# A nanobody against a bacterial four-helix bundle

The target was a bacterial four-helix bundle protein, or possibly one domain of it.

Target sequence: MAGEQSHRDLIAWQEAMNLVEAVYRVTSIFPKEEAFGLIAQMRRAAISIPSNIAEGAARNSSREFFQYLGVATASMAELETQLELAERLKILAKDTDILVRVRRVGRLVNSLRNSFRRGSSSL

The site lay mainly on the C-terminal helix, including the target's Arg104, Arg107, Leu108, Ser111, Leu112 and Ser115. It extended to the tail beyond and to Asp9, Leu10 and Ile11 near the N-terminus.

Starting nanobody: QVQLVESGGGLVQAGGSLRLSCAASGFNISGIDEYWYRQAPGKEREWVAAIEDDDDEIEYADSVKGRFTISRDNAKNTVYLQMNSLKPEDTAVYYCYVIIHKQYWGQGTQVTVSA

Predicted complex (target, then binder):
């Protein structure tokens, strides 16, 4: 990817960091019985997202960056599943904005991945 | 070259309406997700709305849901943000944002809502 080298300038990374904060806030009120279950799994999946964006951006290869963004996408799917499960179990309230945040981060990551396929589209 | 140019901002009284435009050049907005962000003085930039490339999914921040409407006109290569029932807390510079081969921002358009 030509141009900017720092992951901190990527909206996808910034929004993923905000998502991690939101996951920590939401899971802080989960039942203690989930400390080693949903809480731990959701926080791990959430952290993986900005971590893989940052690691991919630190590579010197667009191919490697694309691969790391794929891992971030997989972690997004995992987190979304866990959030939907938490809603079904009535541990997470239905009207939280966290699923909207997950979907937005997913779109940003996908937009970034797709940028490697588009090339110039200024035809 | 890729460019995004926002327009339609201005000064309006609370309860009023504005329509922002994001005119794109150098690429076709068809096939590209478009995002609106805003930044108030002393605050971090925040997401406002998004429209996916196929118009099947539109999302809004909770603070603007029901008041703002995002849309696109592919023939004019322009994305719009219709802002109704404006409040002083909507005062900000509004930016459109896309990712094509890299990140692109418009220059921003100032919206000021007076009490």
């Amino acid at each position: 990817m030509a141009g900017e080298q720092s992951h901190r300038d990527l909206i996808a990374w910034q929004e993923a960091m905000n998502l991690v904060e939101a996951v920590y806030r939401v899971t802080s009120i989960f039942p203690k019985e989930e400390a080693f279950g949903l809480i731990a799994q959701m926080r791990r999946a959430a952290i993986s997202i900005p971590s893989n964006i940052a690691e991919g951006a630190a590579r010197n290869s667009s191919r490697e960056f694309f691969q790391y963004l794929g891992v971030a996408t997989a972690s997004m799917a995992e987190l979304e599943t866990q959030l939907e499960l938490a809603e079904r179990l009535k541990i997470l309230a239905k009207d939280t904005d966290i699923l909207v945040r997950v979907r937005r981060v997913g779109r940003l990551v996908n937009s970034l991945r797709n940028s490697f396929r588009r090339g110039s589209s200024s035809l | 070259q890729v460019q995004l140019v926002e327009s339609g901002g201005g000064l309006v009284q609370a309860g009023g309406s504005l329509r922002l435009s994001c005119a794109a050049s150098g690429f076709n907005i068809s096939g590209i997700d478009e995002y609106w962000y805003r930044q108030a003085p002393g605050k971090e930039r925040e997401w406002v709305a998004a429209i996916e490339d196929d118009d099947d999914e539109i999302e809004y921040a909770d603070s603007v849901k029901g008041r703002f409407t995002i849309s696109r006109d592919n023939a004019k290569n322009t994305v719009y943000l219709q802002m109704n029932s404006l409040k002083p807390e909507d005062t900000a510079v509004y930016y459109c944002y896309v990712i094509i081969h890299k990140q692109y921002w418009g220059q921003g358009t100032q919206v000021t809502v007076s009490a």

Residues are numbered sequentially along each chain, not by an antibody scheme. All structures and outcomes here were predicted by computer, and none was tested experimentally. Each mutant was made from, and compared with, the best design so far, called the reference.

## F27I+D33N+Y35F

These CDR1 replacements were predicted to be deleterious. In the reference, the binder's Asp33 and Tyr35 hydrogen-bonded to the target's Ser111, while Phe27 made no lasting contact. Tyr35 also bonded to the backbone of target Arg107 and lay against that residue and Leu108. The mutant could not be placed reliably. Phenylalanine lacks tyrosine's hydroxyl, a plausible cause, but the replacements were not separated.

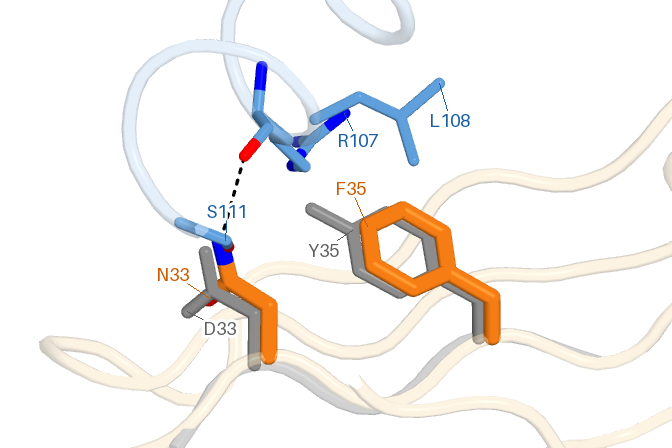
Y35F and D33N beside target Arg107, Leu108 and Ser111, with old side chains gray, new ones orange and target residues blue. These views use one predicted model apiece and draw its polar contacts as dashes; the description keeps to bonds found in a majority of the models.

## G26I

G26I was predicted to be neutral, and the reference stayed. Neither glycine nor isoleucine at this CDR1 position touched the target consistently. A salt bridge between binder Glu59 and target Arg103 disappeared without evident cost.

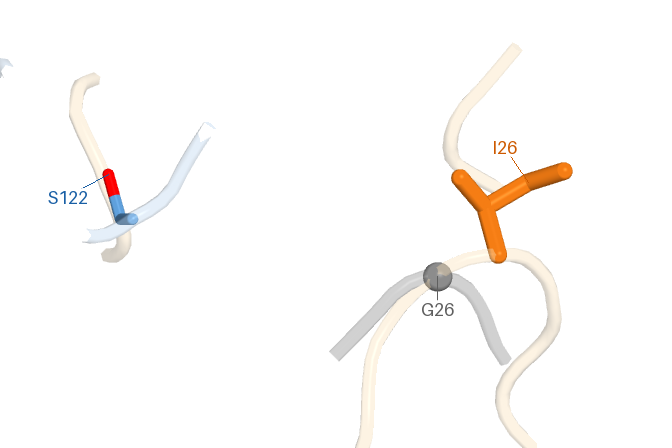
G26I near target Ser122.

## D33S+Y35K+E59D

This mutant was far inferior by the score and had no trustworthy binding mode. It altered both of the binder's hydrogen-bond partners for target Ser111 and shortened the CDR2 acid that reached target Arg103. Lysine also brought positive charge toward an arginine-rich helix, although its share of the damage was unknown.

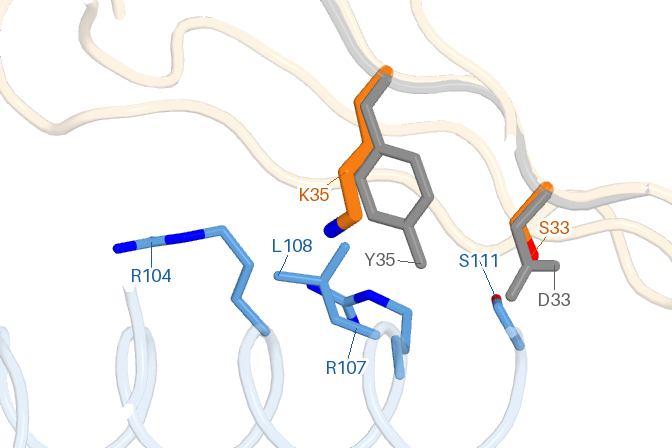
Y35K and D33S, overlaid on the reference pose, with target Arg104, Arg107, Leu108 and Ser111.

## D53W+I99V+Q103N

Together these replacements were predicted to be beneficial, and the mutant became the reference. In CDR2, Trp53 rested against target Arg118, where aspartate had made no regular contact. In CDR3, Val99 covered target Ser111 and Leu112 as isoleucine had. Asn103 kept glutamine's hydrogen bond to the backbone of target Asp9, but not its contacts with Leu10 and Ile11.

Elsewhere, binder His101 gained hydrogen bonds and packing with target Ser115, while binder Tyr37 let go of target Ile11 and Glu15. No single replacement could be given the credit.

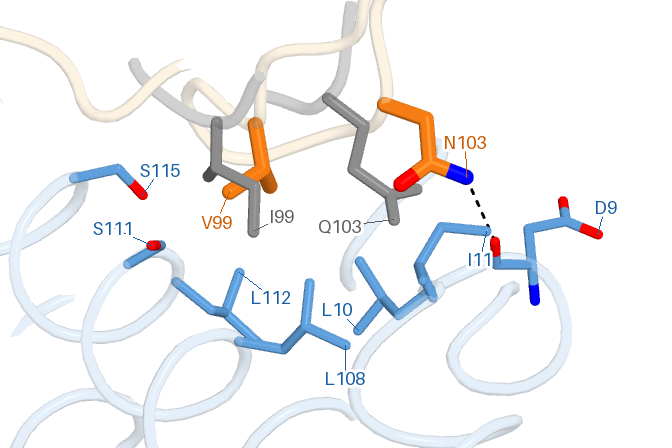
I99V and Q103N with target Asp9, Leu10, Ile11, Leu108, Ser111, Leu112 and Ser115.

## Y35W

Tryptophan here was predicted to be very harmful. The binder's Tyr35 had fitted against target Arg107, Leu108 and Ser111, hydrogen-bonding to the Arg107 backbone and to Ser111. The mutant had no dependable pose, suggesting that a larger ring without the hydroxyl could not reproduce that fit.

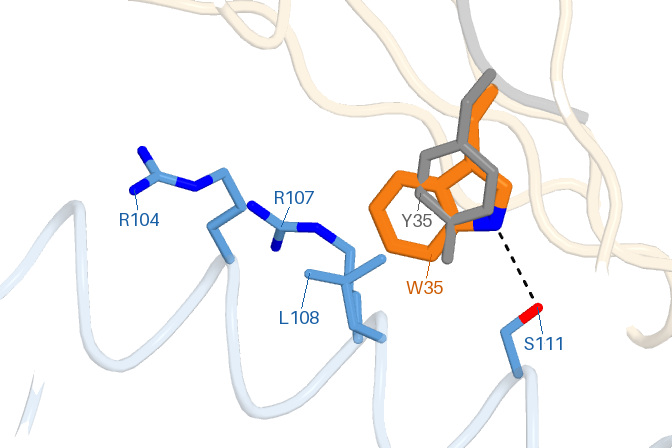
Y35W beside target Arg104, Arg107, Leu108 and Ser111.

## D33E+Y35F+V99A

The combination was predicted to be strongly deleterious, and its position on the target was uncertain. The binder's Asp33, Tyr35 and Val99 had all met target Ser111. Lengthening the acid, removing the hydroxyl and trimming the valine could each have disturbed that cluster.

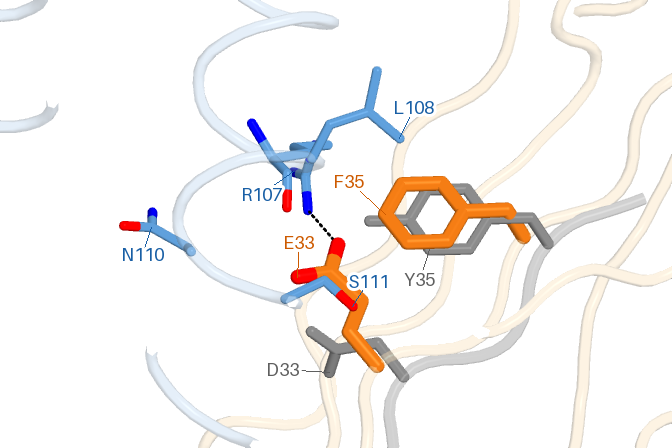
Y35F and D33E with target Arg107, Leu108, Asn110 and Ser111.

## K102L

By the score, K102L was much inferior. The binder's Lys102, in CDR3, had only grazed target Leu10, yet the leucine mutant found no convincing pose. The contacts did not explain so large a loss.

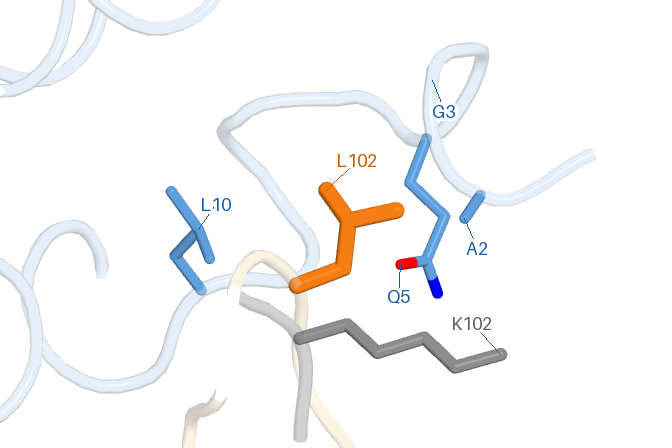
K102L near target Ala2, Gly3, Gln5 and Leu10.

## Y35N

Asparagine at binder position 35 was predicted to be highly deleterious, leaving the complex poorly defined. It can form hydrogen bonds, but probably lacked the reach and flat surface that tyrosine offered to target Arg107, Leu108 and Ser111.

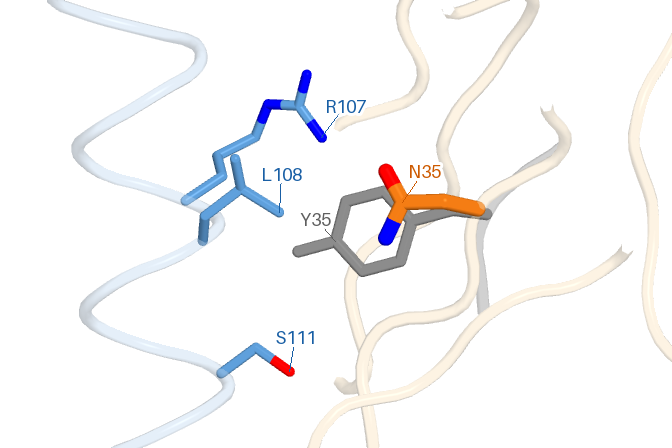
Y35N beside target Arg107, Leu108 and Ser111.

## N103I

This CDR3 replacement was predicted to do severe harm. The binder's Asn103 had hydrogen-bonded to the backbone of target Asp9, which an isoleucine side chain cannot do. Losing that bond, or adding branched bulk, may explain why no reliable pose emerged.

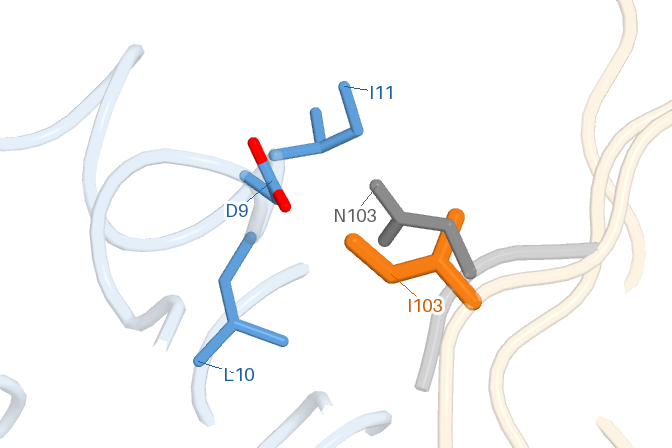
N103I, overlaid on the reference pose, with target Asp9, Leu10 and Ile11.

## E57D

The shorter acid was predicted to be helpful and was carried forward. In CDR2, Glu57 had only brushed target Arg107. Asp57 formed a salt bridge with it and added a hydrogen bond from its own backbone. Since the charge was unchanged, the gain probably came from better placement.

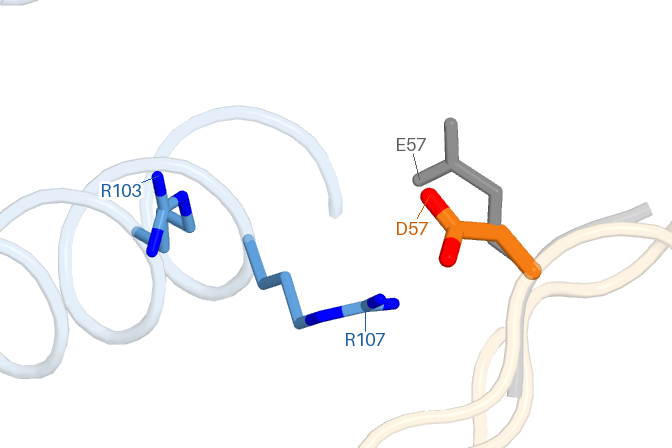
E57D with target Arg103 and Arg107.

## G31Y+Y35L+E59V

The mutant scored far below the reference and could not be docked with confidence. Binder Gly31 had no stable contact to lose. Leu35, however, lacked tyrosine's hydrogen-bonding group, and Val59 lacked the charge of Glu59, which by now paired with target Arg107. Either loss could have mattered.

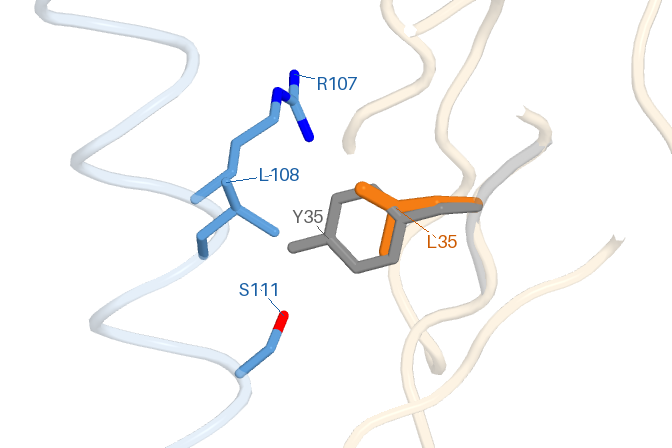
Y35L, overlaid on the reference pose, with target Arg107, Leu108 and Ser111.

## Y35G

Removing this side chain was predicted to be very deleterious, and no credible pose remained. Glycine offered nothing to target Arg107, Leu108 or Ser111. Together with tryptophan and asparagine, it suggested that the binder needed both tyrosine's shape and its hydroxyl here.

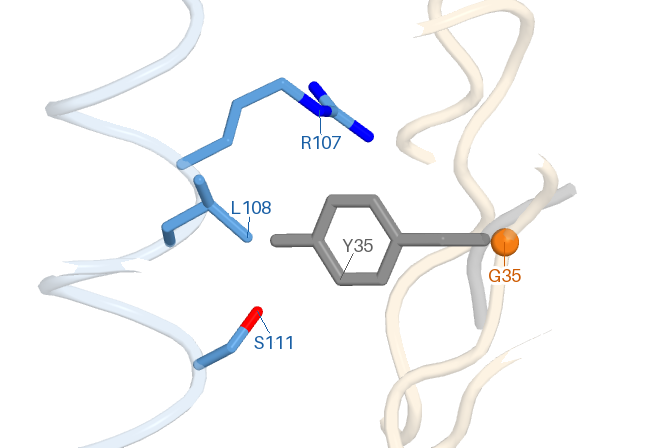
Y35G beside target Arg107, Leu108 and Ser111.

## G31E+D57W+I58W

These replacements were inferior by the score. Unlike glycine, the binder's Glu31 hydrogen-bonded to the target's tail at Ser121 and Ser122. Trp57 leaned on target Arg107 but gave up aspartate's salt bridge and backbone bond, and Trp58 lost isoleucine's marginal contact with that arginine. The new tail contacts apparently did not make up for these changes.

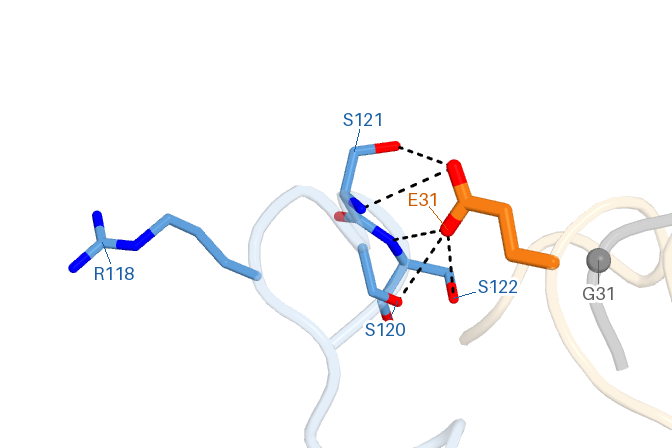
G31E with target Arg118, Ser120, Ser121 and Ser122.

## G31I+D57S+N103H

A large deleterious effect was predicted for this set, whose binding mode was unresolved. Binder position 31 had not been engaging the target, but Ser57 removed a charge facing target Arg107, and His103 displaced the amide bonded to target Asp9. Their separate effects were unknown.

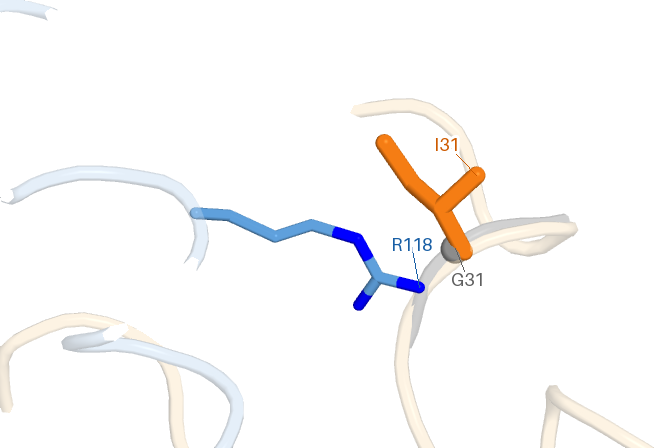
G31I, overlaid on the reference pose, near target Arg118.

## I32T+I100D+N103P

This mutant was predicted to be harmful. Binder position 32 stayed clear of the target, and Asp100, like isoleucine, scarcely reached target Ser115. Pro103 lay against target Asp9 and Leu10 but lost asparagine's hydrogen bond, while binder His101 stopped packing against Ser115. A looser CDR3 grip was one possible explanation.

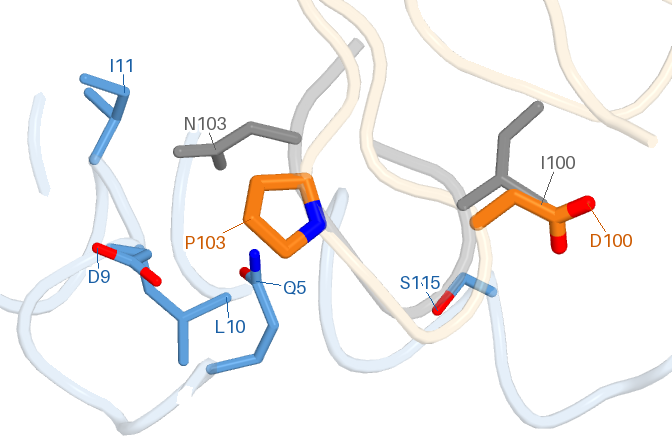
N103P and I100D with target Gln5, Asp9, Leu10, Ile11 and Ser115.

## I100V

Small as it was, I100V was far inferior by the score. The binder's Val100 skimmed target Ser115, as isoleucine had, and also Leu123. Binder Trp53 and Asn103 even picked up packing with target Arg118 and Leu10, respectively. Nothing in these contacts accounted for the drop.

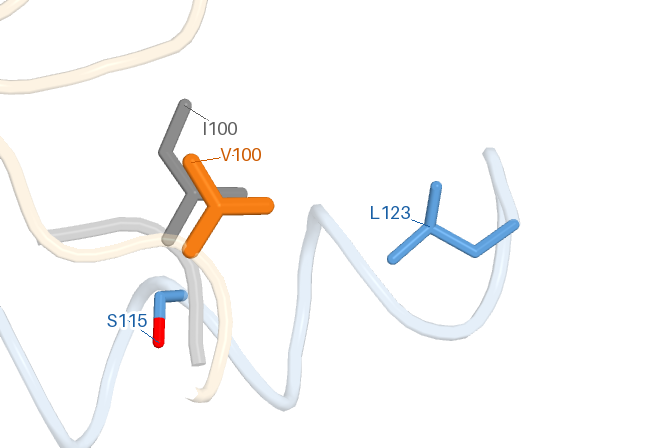
I100V near target Ser115 and Leu123.

## I32F

Phenylalanine at this CDR1 position was predicted to be beneficial, giving a new reference. Ile32 had made no persistent contact in the preceding reference, whereas Phe32 settled against target Ser115 and Ser120. The longer, flat side chain probably covered surface where the helix meets the tail.

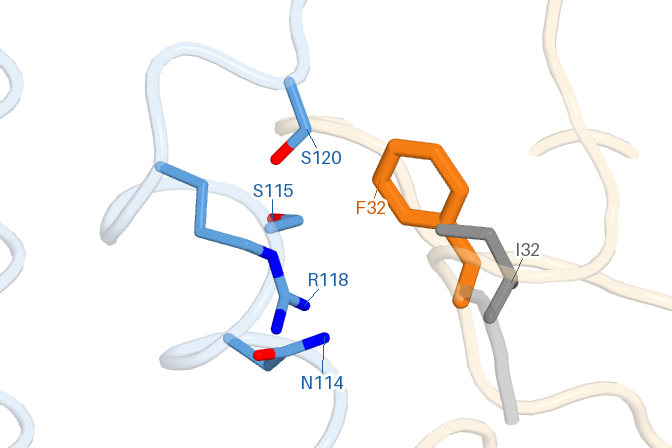
I32F with target Asn114, Ser115, Arg118 and Ser120.

## F32V

Valine in the same place was predicted to be deleterious. It lost the ring's contacts with target Ser115 and Ser120, and a new hydrogen bond from binder Arg45 to target Gln14 did not compensate. This supported the idea that reach mattered more than hydrophobicity alone.

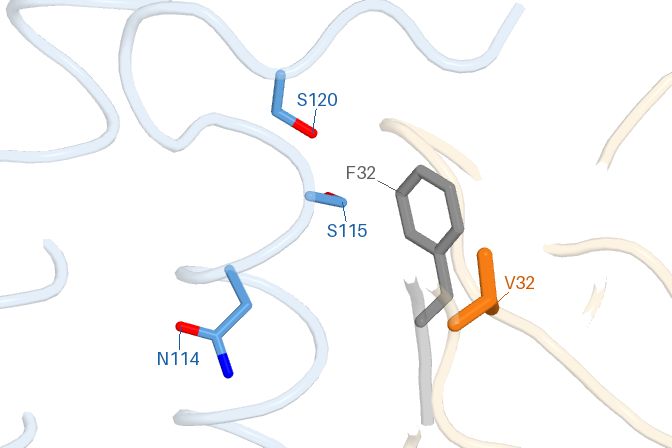
F32V with target Asn114, Ser115 and Ser120.

## The best design

The best design carried I32F+D53W+E57D+I99V+Q103N. It was far superior to the start by the score, although its predicted interface was only moderately confident.

Final sequence: QVQLVESGGGLVQAGGSLRLSCAASGFNISGFDEYWYRQAPGKEREWVAAIEWDDDDIEYADSVKGRFTISRDNAKNTVYLQMNSLKPEDTAVYYCYVVIHKNYWGQGTQVTVSA

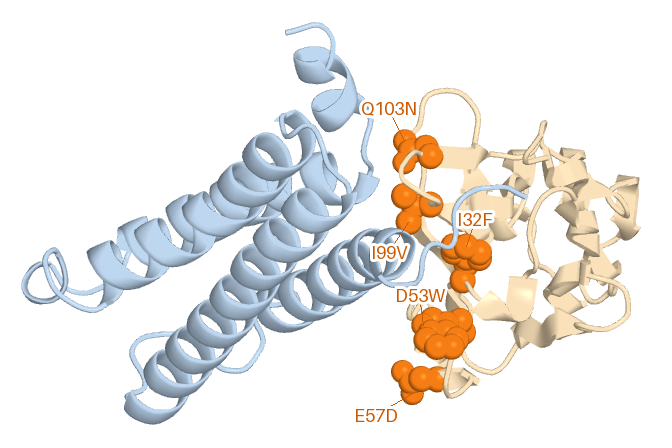
The final complex, with the target pale blue, the binder pale orange and side chains that differ from the start as orange spheres.

## What this target wants from a binder

The predictions favored a cluster around target Ser111: the binder's Tyr35 for packing and hydrogen bonds, Asp33 as a short polar partner, and Val99 as a compact nonpolar cover extending to Leu112. Target Arg107 suited acids, supplied by binder Glu52, Asp57 and Glu59, with aspartate preferred at 57.

Toward the target's tail, the models favored an aromatic ring at binder position 32 and placed His101 against target Ser115 and Phe116. Binder Trp53 ended up on target Asn114, though its value was never isolated. At the other edge, a side-chain amide at binder position 103 suited the target's Asp9 backbone. The binder's Tyr97 and Trp105 covered target Ile11, and its Trp47 lay on target Arg104, but none of these was varied.

The predictions argued against replacing the binder's Tyr35, putting nonpolar residues at 103, shrinking Phe32 or removing acids facing target Arg107. They also favored keeping binder Ile100 and Lys102, where single replacements were very costly even though both residues hardly touched the target.